The binder covers a surface of an STY0301 family protein from the Telluria group that is built mostly of β-strands, where aromatic and methionine side chains lie among glutamates. The structures and effects described here come from a structure prediction model rather than from measurement, and real binding may differ.

The target sequence is: MKAALLAIILASGAVQAEVIDCPAKNSGARLIGAGMFEGDGKQYELMGEPKMVRGGHDVRFGFSGGEVRWIACWYEPTTARWYRVSASARHCILKQRTVESRQVTASVQCK

The starting minibinder, of 70 residues, is: MRRRRGVLLRINREELRRLFQESNVKLDDEEEVAEFVRRYLREKGVSEKDINKNFFFYYAKILRFLRFLQ

Co-folded model of the target and the binder:
């Protein structure tokens, strides 16, 4: 009677859109942007398909699979926080905005 | 019209570092850095139309990396 509950929980947790919101600050430093990277050494920055919008840009990425991918959140003057993208992700959209003159926000949603 | 090599662009960071070092462009010379970025994008097959349309985006990302070389 107890085994059925475990199976249901495991199946429900497998299919999620992943959302990374870049923190606005990192040890007091301000966010300046975000980017998508590829390779276990983060050796490639992906440019994607940028679309300029009011206040910033949206960037779309499409993947055929197989590679290790990362999101970088960049902070003044030259620091990054790295987040691993799920190996199952096939599409991502990065949204970056400048608000209130100098504050940057950035988020990435992958599925 | 719909064939766009530039939409698949990925920047090899080690290659970009080497090309910039070889160019002898000074990082504080905005015009020469902008010309370096355009030349790099052309070499990667980005069309002139896409370079002009998205230049601010490409320039900001490449400049951020070039500043790491200091």
């Amino acid at each position: 009677m107890k085994a059925a509950l475990l199976a249901i929980i495991l199946a429900s947790g497998a299919v999620q859109a992943e959302v990374i919101d870049c923190p606005a600050k990192n040890s007091g430093a301000r966010l300046i942007g975000a980017g998508m990277f590829e390779g276990d050494g983060k050796q490639y920055e992906l440019m994607g398909e940028p679309k300029m919008v009011r206040g910033g840009h949206d960037v779309r990425f499409g993947f055929s699979g197989g590679e290790v991918r990362w999101i970088a959140c960049w902070y003044e003057p030259t620091t990054a926080r790295w987040y691993r993208v799920s190996a199952s992700a096939r599409h991502c959209i990065l949204k970056q905005r400048t608000v209130e003159s100098r504050q940057v926000t950035a988020s990435v949603q992958c599925k | 019209m719909r064939r766009r090599r530039g939409v698949l662009l990925r920047i090899n960071r080690e290659e970009l570092r080497r090309l910039f070092q070889e160019s002898n462009v000074k990082l504080d010379d905005e015009e020469e850095v902008a010309e370096f970025v355009r030349r790099y994008l052309r070499e990667k097959g980005v069309s002139e139309k896409d370079i002009n349309k998205n230049f601010f985006f490409y320039y900001a990302k490449i400049l951020r990396f070039l500043r790491f070389l200091q």

Binder Leu9, Ile11 and Arg13 form backbone hydrogen bonds with target Met47, Glu45 and Gln43, respectively. From the binder's last helix, Phe57 rests among target Met47, Pro50, Met52, His57 and Val59, while Lys61 and Arg64 form salt bridges with target Glu45. Each design is made from, and compared with, the current lead, initially this starting sequence.

On the matter of L9E, R13P and K61R, predicted binding suffers greatly. Proline, which has no amide hydrogen, loses the hydrogen bonds that Arg13 makes to target Lys42 and Gln43, along with its packing against target Phe37. Binder Glu9 gives up packing against target Met47, while Arg61 adds a hydrogen bond to target His57. The losses probably outweigh this addition, and the starting sequence remains the lead.

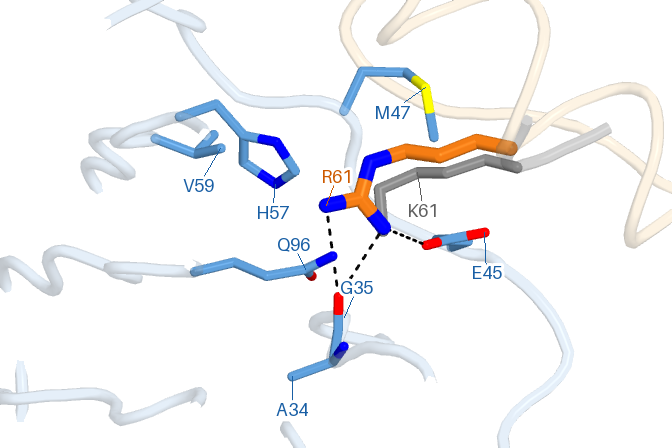
K61R is shown near target Ala34, Glu45, Met47 and His57, with the old side chain in gray, the new one in orange and target residues in blue. Only one of the repeated predictions is pictured each time, with dashes for its possible hydrogen bonds; the discussion ignores those that don't recur across predictions.

With V7H in place, modelled binding stays about level. Histidine lies against target Gly48 and Glu49, whereas valine only grazes Gly48. The added contact brings no clear benefit, and valine is retained.

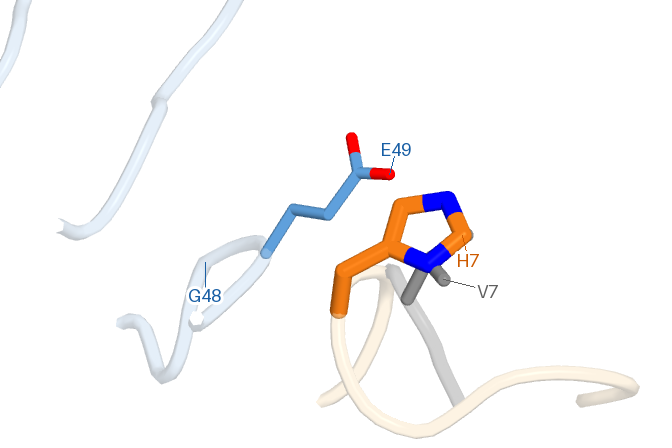
V7H is shown beside target Gly48 and Glu49.

The predicted outcome for G6V, R13L and F68Y, relative to the current lead, is a gain. Binder Leu13 loses arginine's hydrogen bond to target Lys42 but preserves the packing against target Phe37 and Gln43 and the backbone bond to the latter. Binder Val6 brushes target Glu49, and Tyr68 stays against target Thr78 while leaving Trp74. A nonpolar leucine may suit the Phe37 ring, although the three effects cannot be separated. This design becomes the current lead.

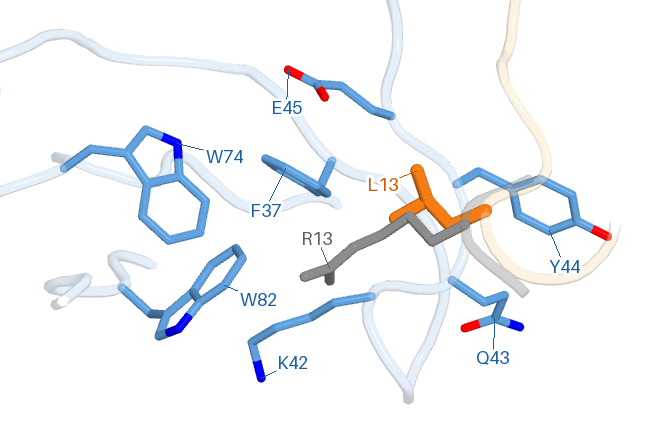
R13L is shown with target Phe37, Lys42, Gln43 and Tyr44.

If L69A is made, the binder is expected to bind about equally well. Shortening the side chain removes its contact with target Trp74, which therefore seems dispensable. The lead keeps Leu69.

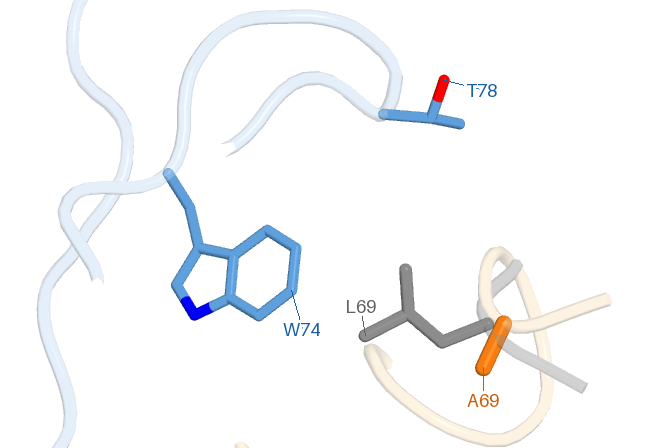
L69A is shown near target Trp74 and Thr78.

Once R4S, L13E and N54S are introduced, binding is expected to decrease sharply. Binder Glu13 loses leucine's packing against target Phe37 and its backbone bond to target Gln43. Binder Ser54 only skims target Pro50, where asparagine rests, and position 4 has no stable contact in either form. Placing a charge beside the aromatic ring is a plausible cause, and the design is discarded.

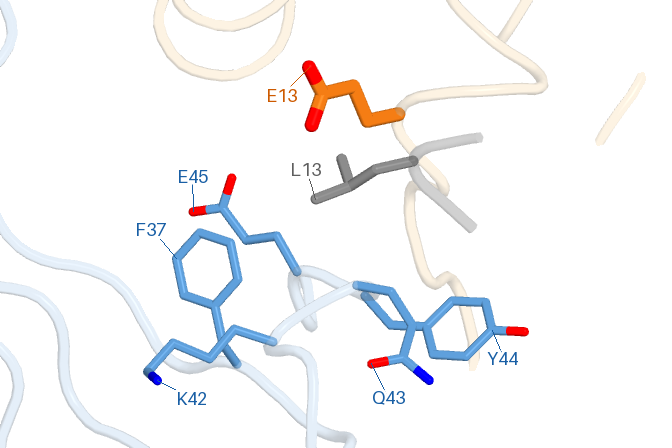
L13E is shown with target Phe37, Gln43 and Glu45.

For R4Y, L9I and Y58V, predicted binding suffers, so the lead stands. Binder Tyr4 finds no steady partner, and Ile9 and Val58 still meet target Met47. Elsewhere, binder Phe57 loses target Met52 and binder Tyr68 gains target Trp74. These shifts do not clearly explain the decline.

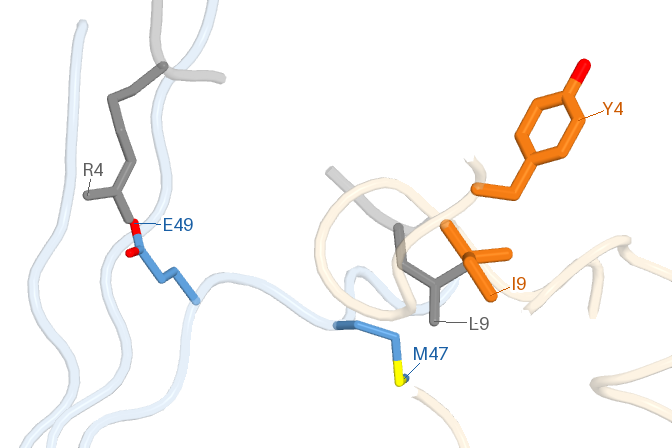
L9I and R4Y are shown with target Met47 and Glu49.

With R10Q, K53F and K61E in place, computed binding falls. Binder Gln10 replaces a salt bridge to target Glu38 with a hydrogen bond, and Phe53 loses a faint contact with target Met52. Binder Glu61 sets a negative charge beside target Glu45, formerly lysine's salt-bridge partner. Repulsion there is a likely contributor, and none of the three is kept.

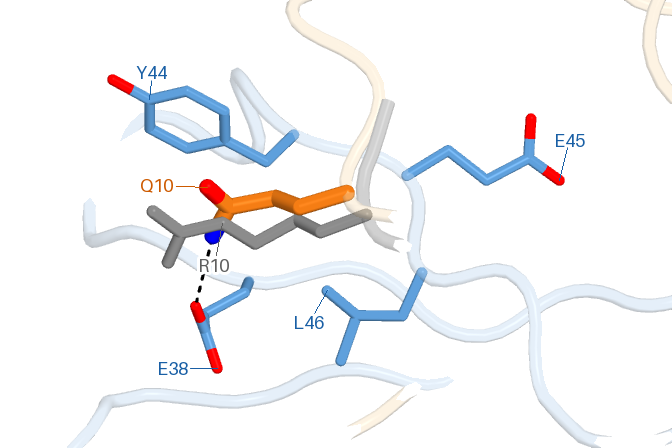
R10Q is shown with target Glu38, Tyr44 and Leu46.

Against the current lead, the predicted outcome for K53E is essentially neutral. Both side chains only graze target Met52, which may be why reversing the charge matters so little. The lead retains Lys53.

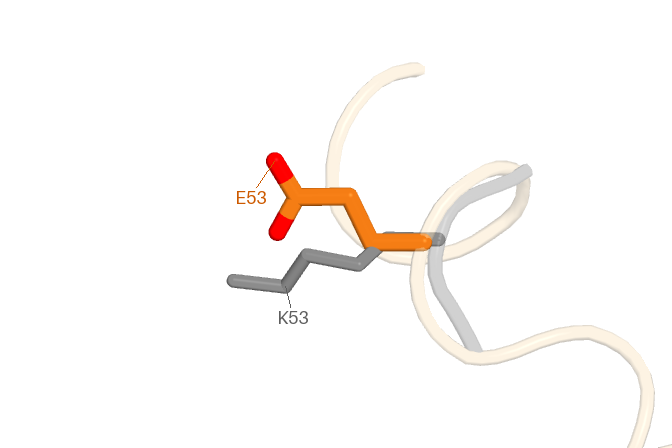
K53E is shown, with no target residue near enough to be drawn.

If R10H is made, the binder is predicted to bind about as well as before. Histidine stays against target Leu46 but loses target Tyr44 and the salt bridge to Glu38. Neither lost contact appears essential, although the lead keeps Arg10.

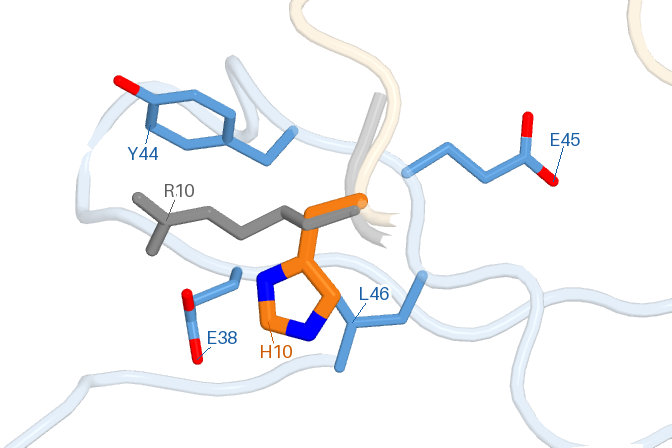
R10H is shown beside target Glu38, Tyr44 and Leu46.

Once R10K, K53E and L69N are combined, binding is expected to stay level with the current lead. Binder Lys10, positive like arginine, reproduces its contacts, Glu53 remains peripheral, and Asn69 loses leucine's contact with target Trp74. This agrees with the single mutations at these positions, and the lead is unchanged.

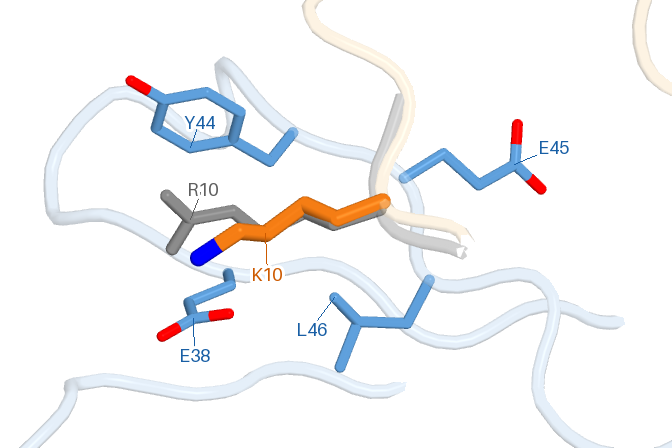
R10K is shown near target Glu38, Tyr44 and Leu46.

In the case of I11F, modelled binding suffers. Phenylalanine retains both the backbone bond to target Glu45 and the packing against target Met47, so the contacts leave the loss unexplained. The larger ring may fit this strand position less well than β-branched isoleucine, which is retained.

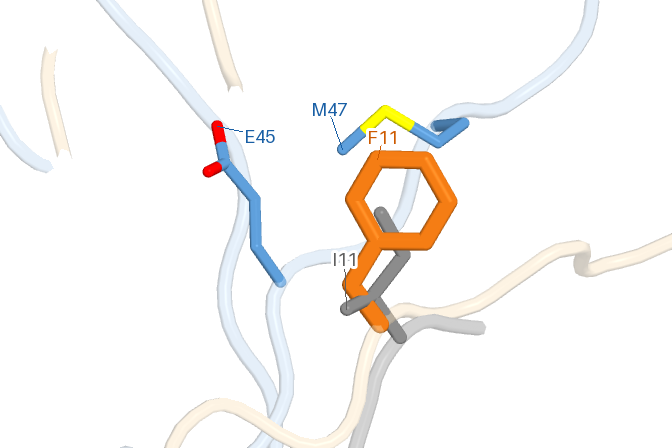
I11F is shown with target Glu45 and Met47.

With F65L in place, predicted binding rises. Binder Phe65 has no stable target contact, whereas Leu65 settles against target Phe37 and Glu45, perhaps because its smaller side chain fits there more easily. Binder Val6 also gains contact with target Met47, and Val7 with target Gly48 and Glu49. In exchange, binder Phe57 leaves target Met47, and Lys61 loses its hydrogen bond to the backbone of target Ala34. This design becomes the current lead.

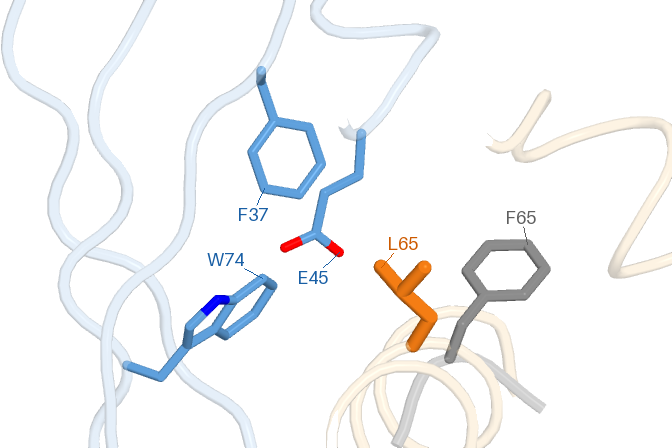
F65L is shown with target Phe37, Glu45 and Trp74.

The computed outcome for K61Y, relative to the current lead, is neither gain nor loss. Tyrosine stays against target Met47 and trades the salt bridge with target Glu45 for packing and a hydrogen bond with target His57. The new interactions may offset the old, and the lead keeps Lys61.

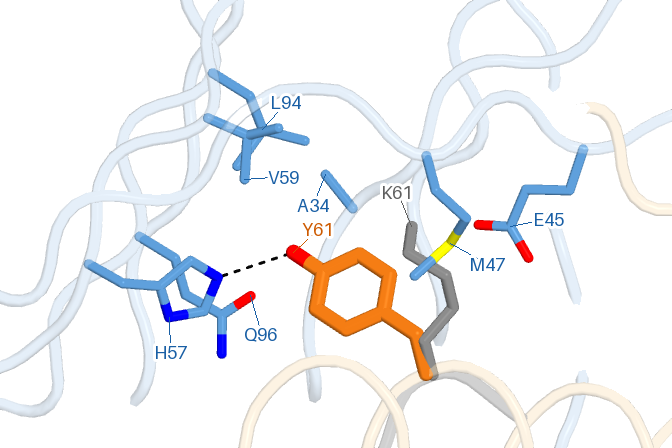
K61Y is shown among target Glu45, Met47, His57 and Val59.

If V7A, L9G and N12D are made, the binder is expected to bind about equally well. The binder's loop loses packing along target Met47 to Glu49, but Gly9 preserves the backbone bond to Met47, and Asp12 still lies against target Tyr44. These loop side chains appear to contribute little, and the lead is unchanged.

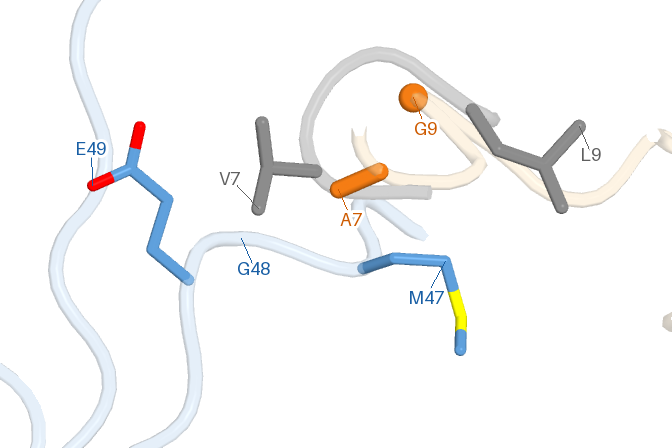
L9G and V7A are shown beside target Met47, Gly48 and Glu49.

Once N12R is introduced, binding is expected to remain about level. Arginine meets target Tyr44 as asparagine does, while binder Lys61 regains its bond to target Ala34 and binder Val6 and Val7 lose their packing. Position 12 seems to tolerate either charge, and the lead keeps Asn12.

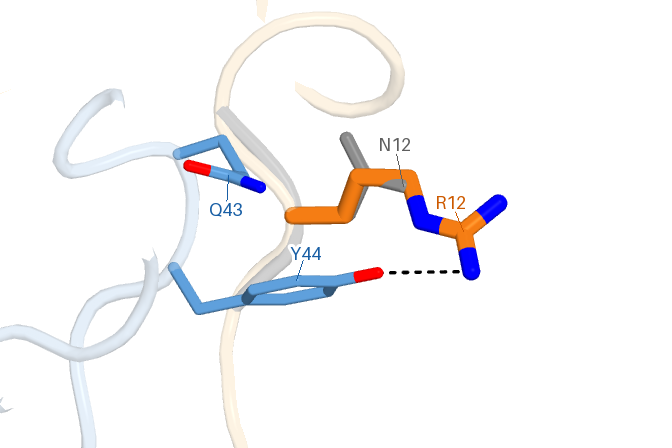
N12R is shown with target Gln43 and Tyr44.

As for I11R, L13Q and R67N, predicted binding suffers greatly. Binder Arg11 gains a salt bridge to target Glu45 but loses the backbone bond to it, and binder Leu9 loses its own to target Met47. Binder Gln13 lacks leucine's contact with target Phe37, and Asn67 largely withdraws from target Thr78. Disrupted strand pairing and lost nonpolar packing probably both contribute, and the design is discarded.

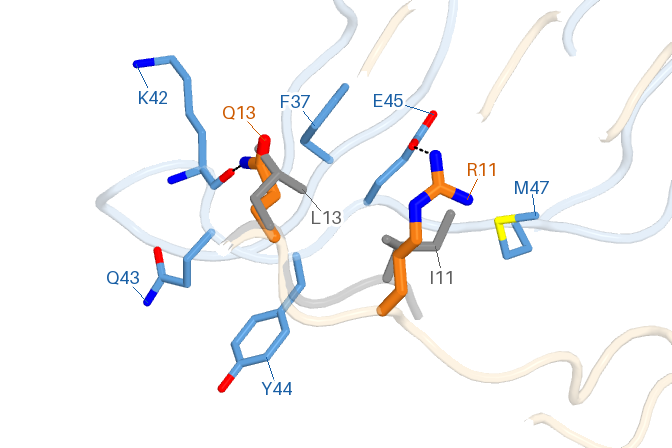
L13Q and I11R are shown with target Phe37, Gln43, Glu45 and Met47.

The best design overall carries G6V, R13L, F65L and F68Y. Its interface is modelled with confidence, and it is predicted to bind far better than the starting minibinder.

Its sequence is: MRRRRVVLLRINLEELRRLFQESNVKLDDEEEVAEFVRRYLREKGVSEKDINKNFFFYYAKILRLLRYLQ

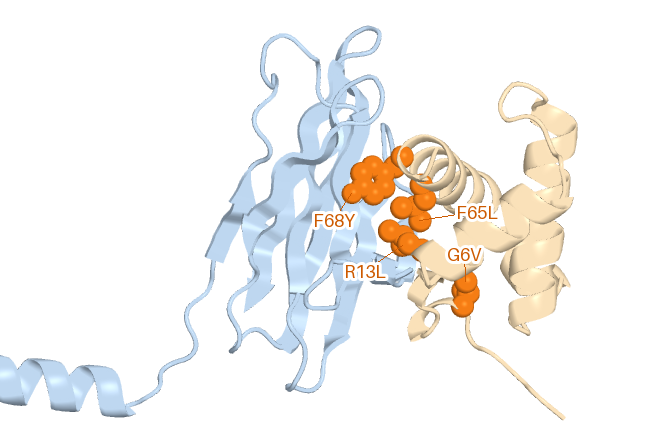
The final complex is shown with the target in pale blue, the binder in pale orange and the side chains changed by G6V, R13L, F65L and F68Y as orange spheres.

The predictions favor a binder whose backbone at positions 9, 11 and 13 pairs with target Met47, Glu45 and Gln43, and which presents aliphatic side chains nearby. Isoleucine at 11, against target Met47, and leucine at 65, against target Phe37, are each preferred to phenylalanine in a direct comparison. Leucine at 13 also covers Phe37, although its support comes only from combined mutations. Binder position 61 accepts lysine or tyrosine, each of which rests on target Met47 and finds a polar partner. Binder Phe57 covers the patch around target Pro50 and Val59, but its importance is untested.

Binder positions 7, 10, 12, 53 and 69 appear tolerant, and the salt bridges from positions 10 and 61 can each be given up with little predicted change. The predictions argue against an aromatic ring at 11 and, less directly, against arginine at 11, proline, glutamate or glutamine at 13, and a negative charge at 61 facing target Glu45.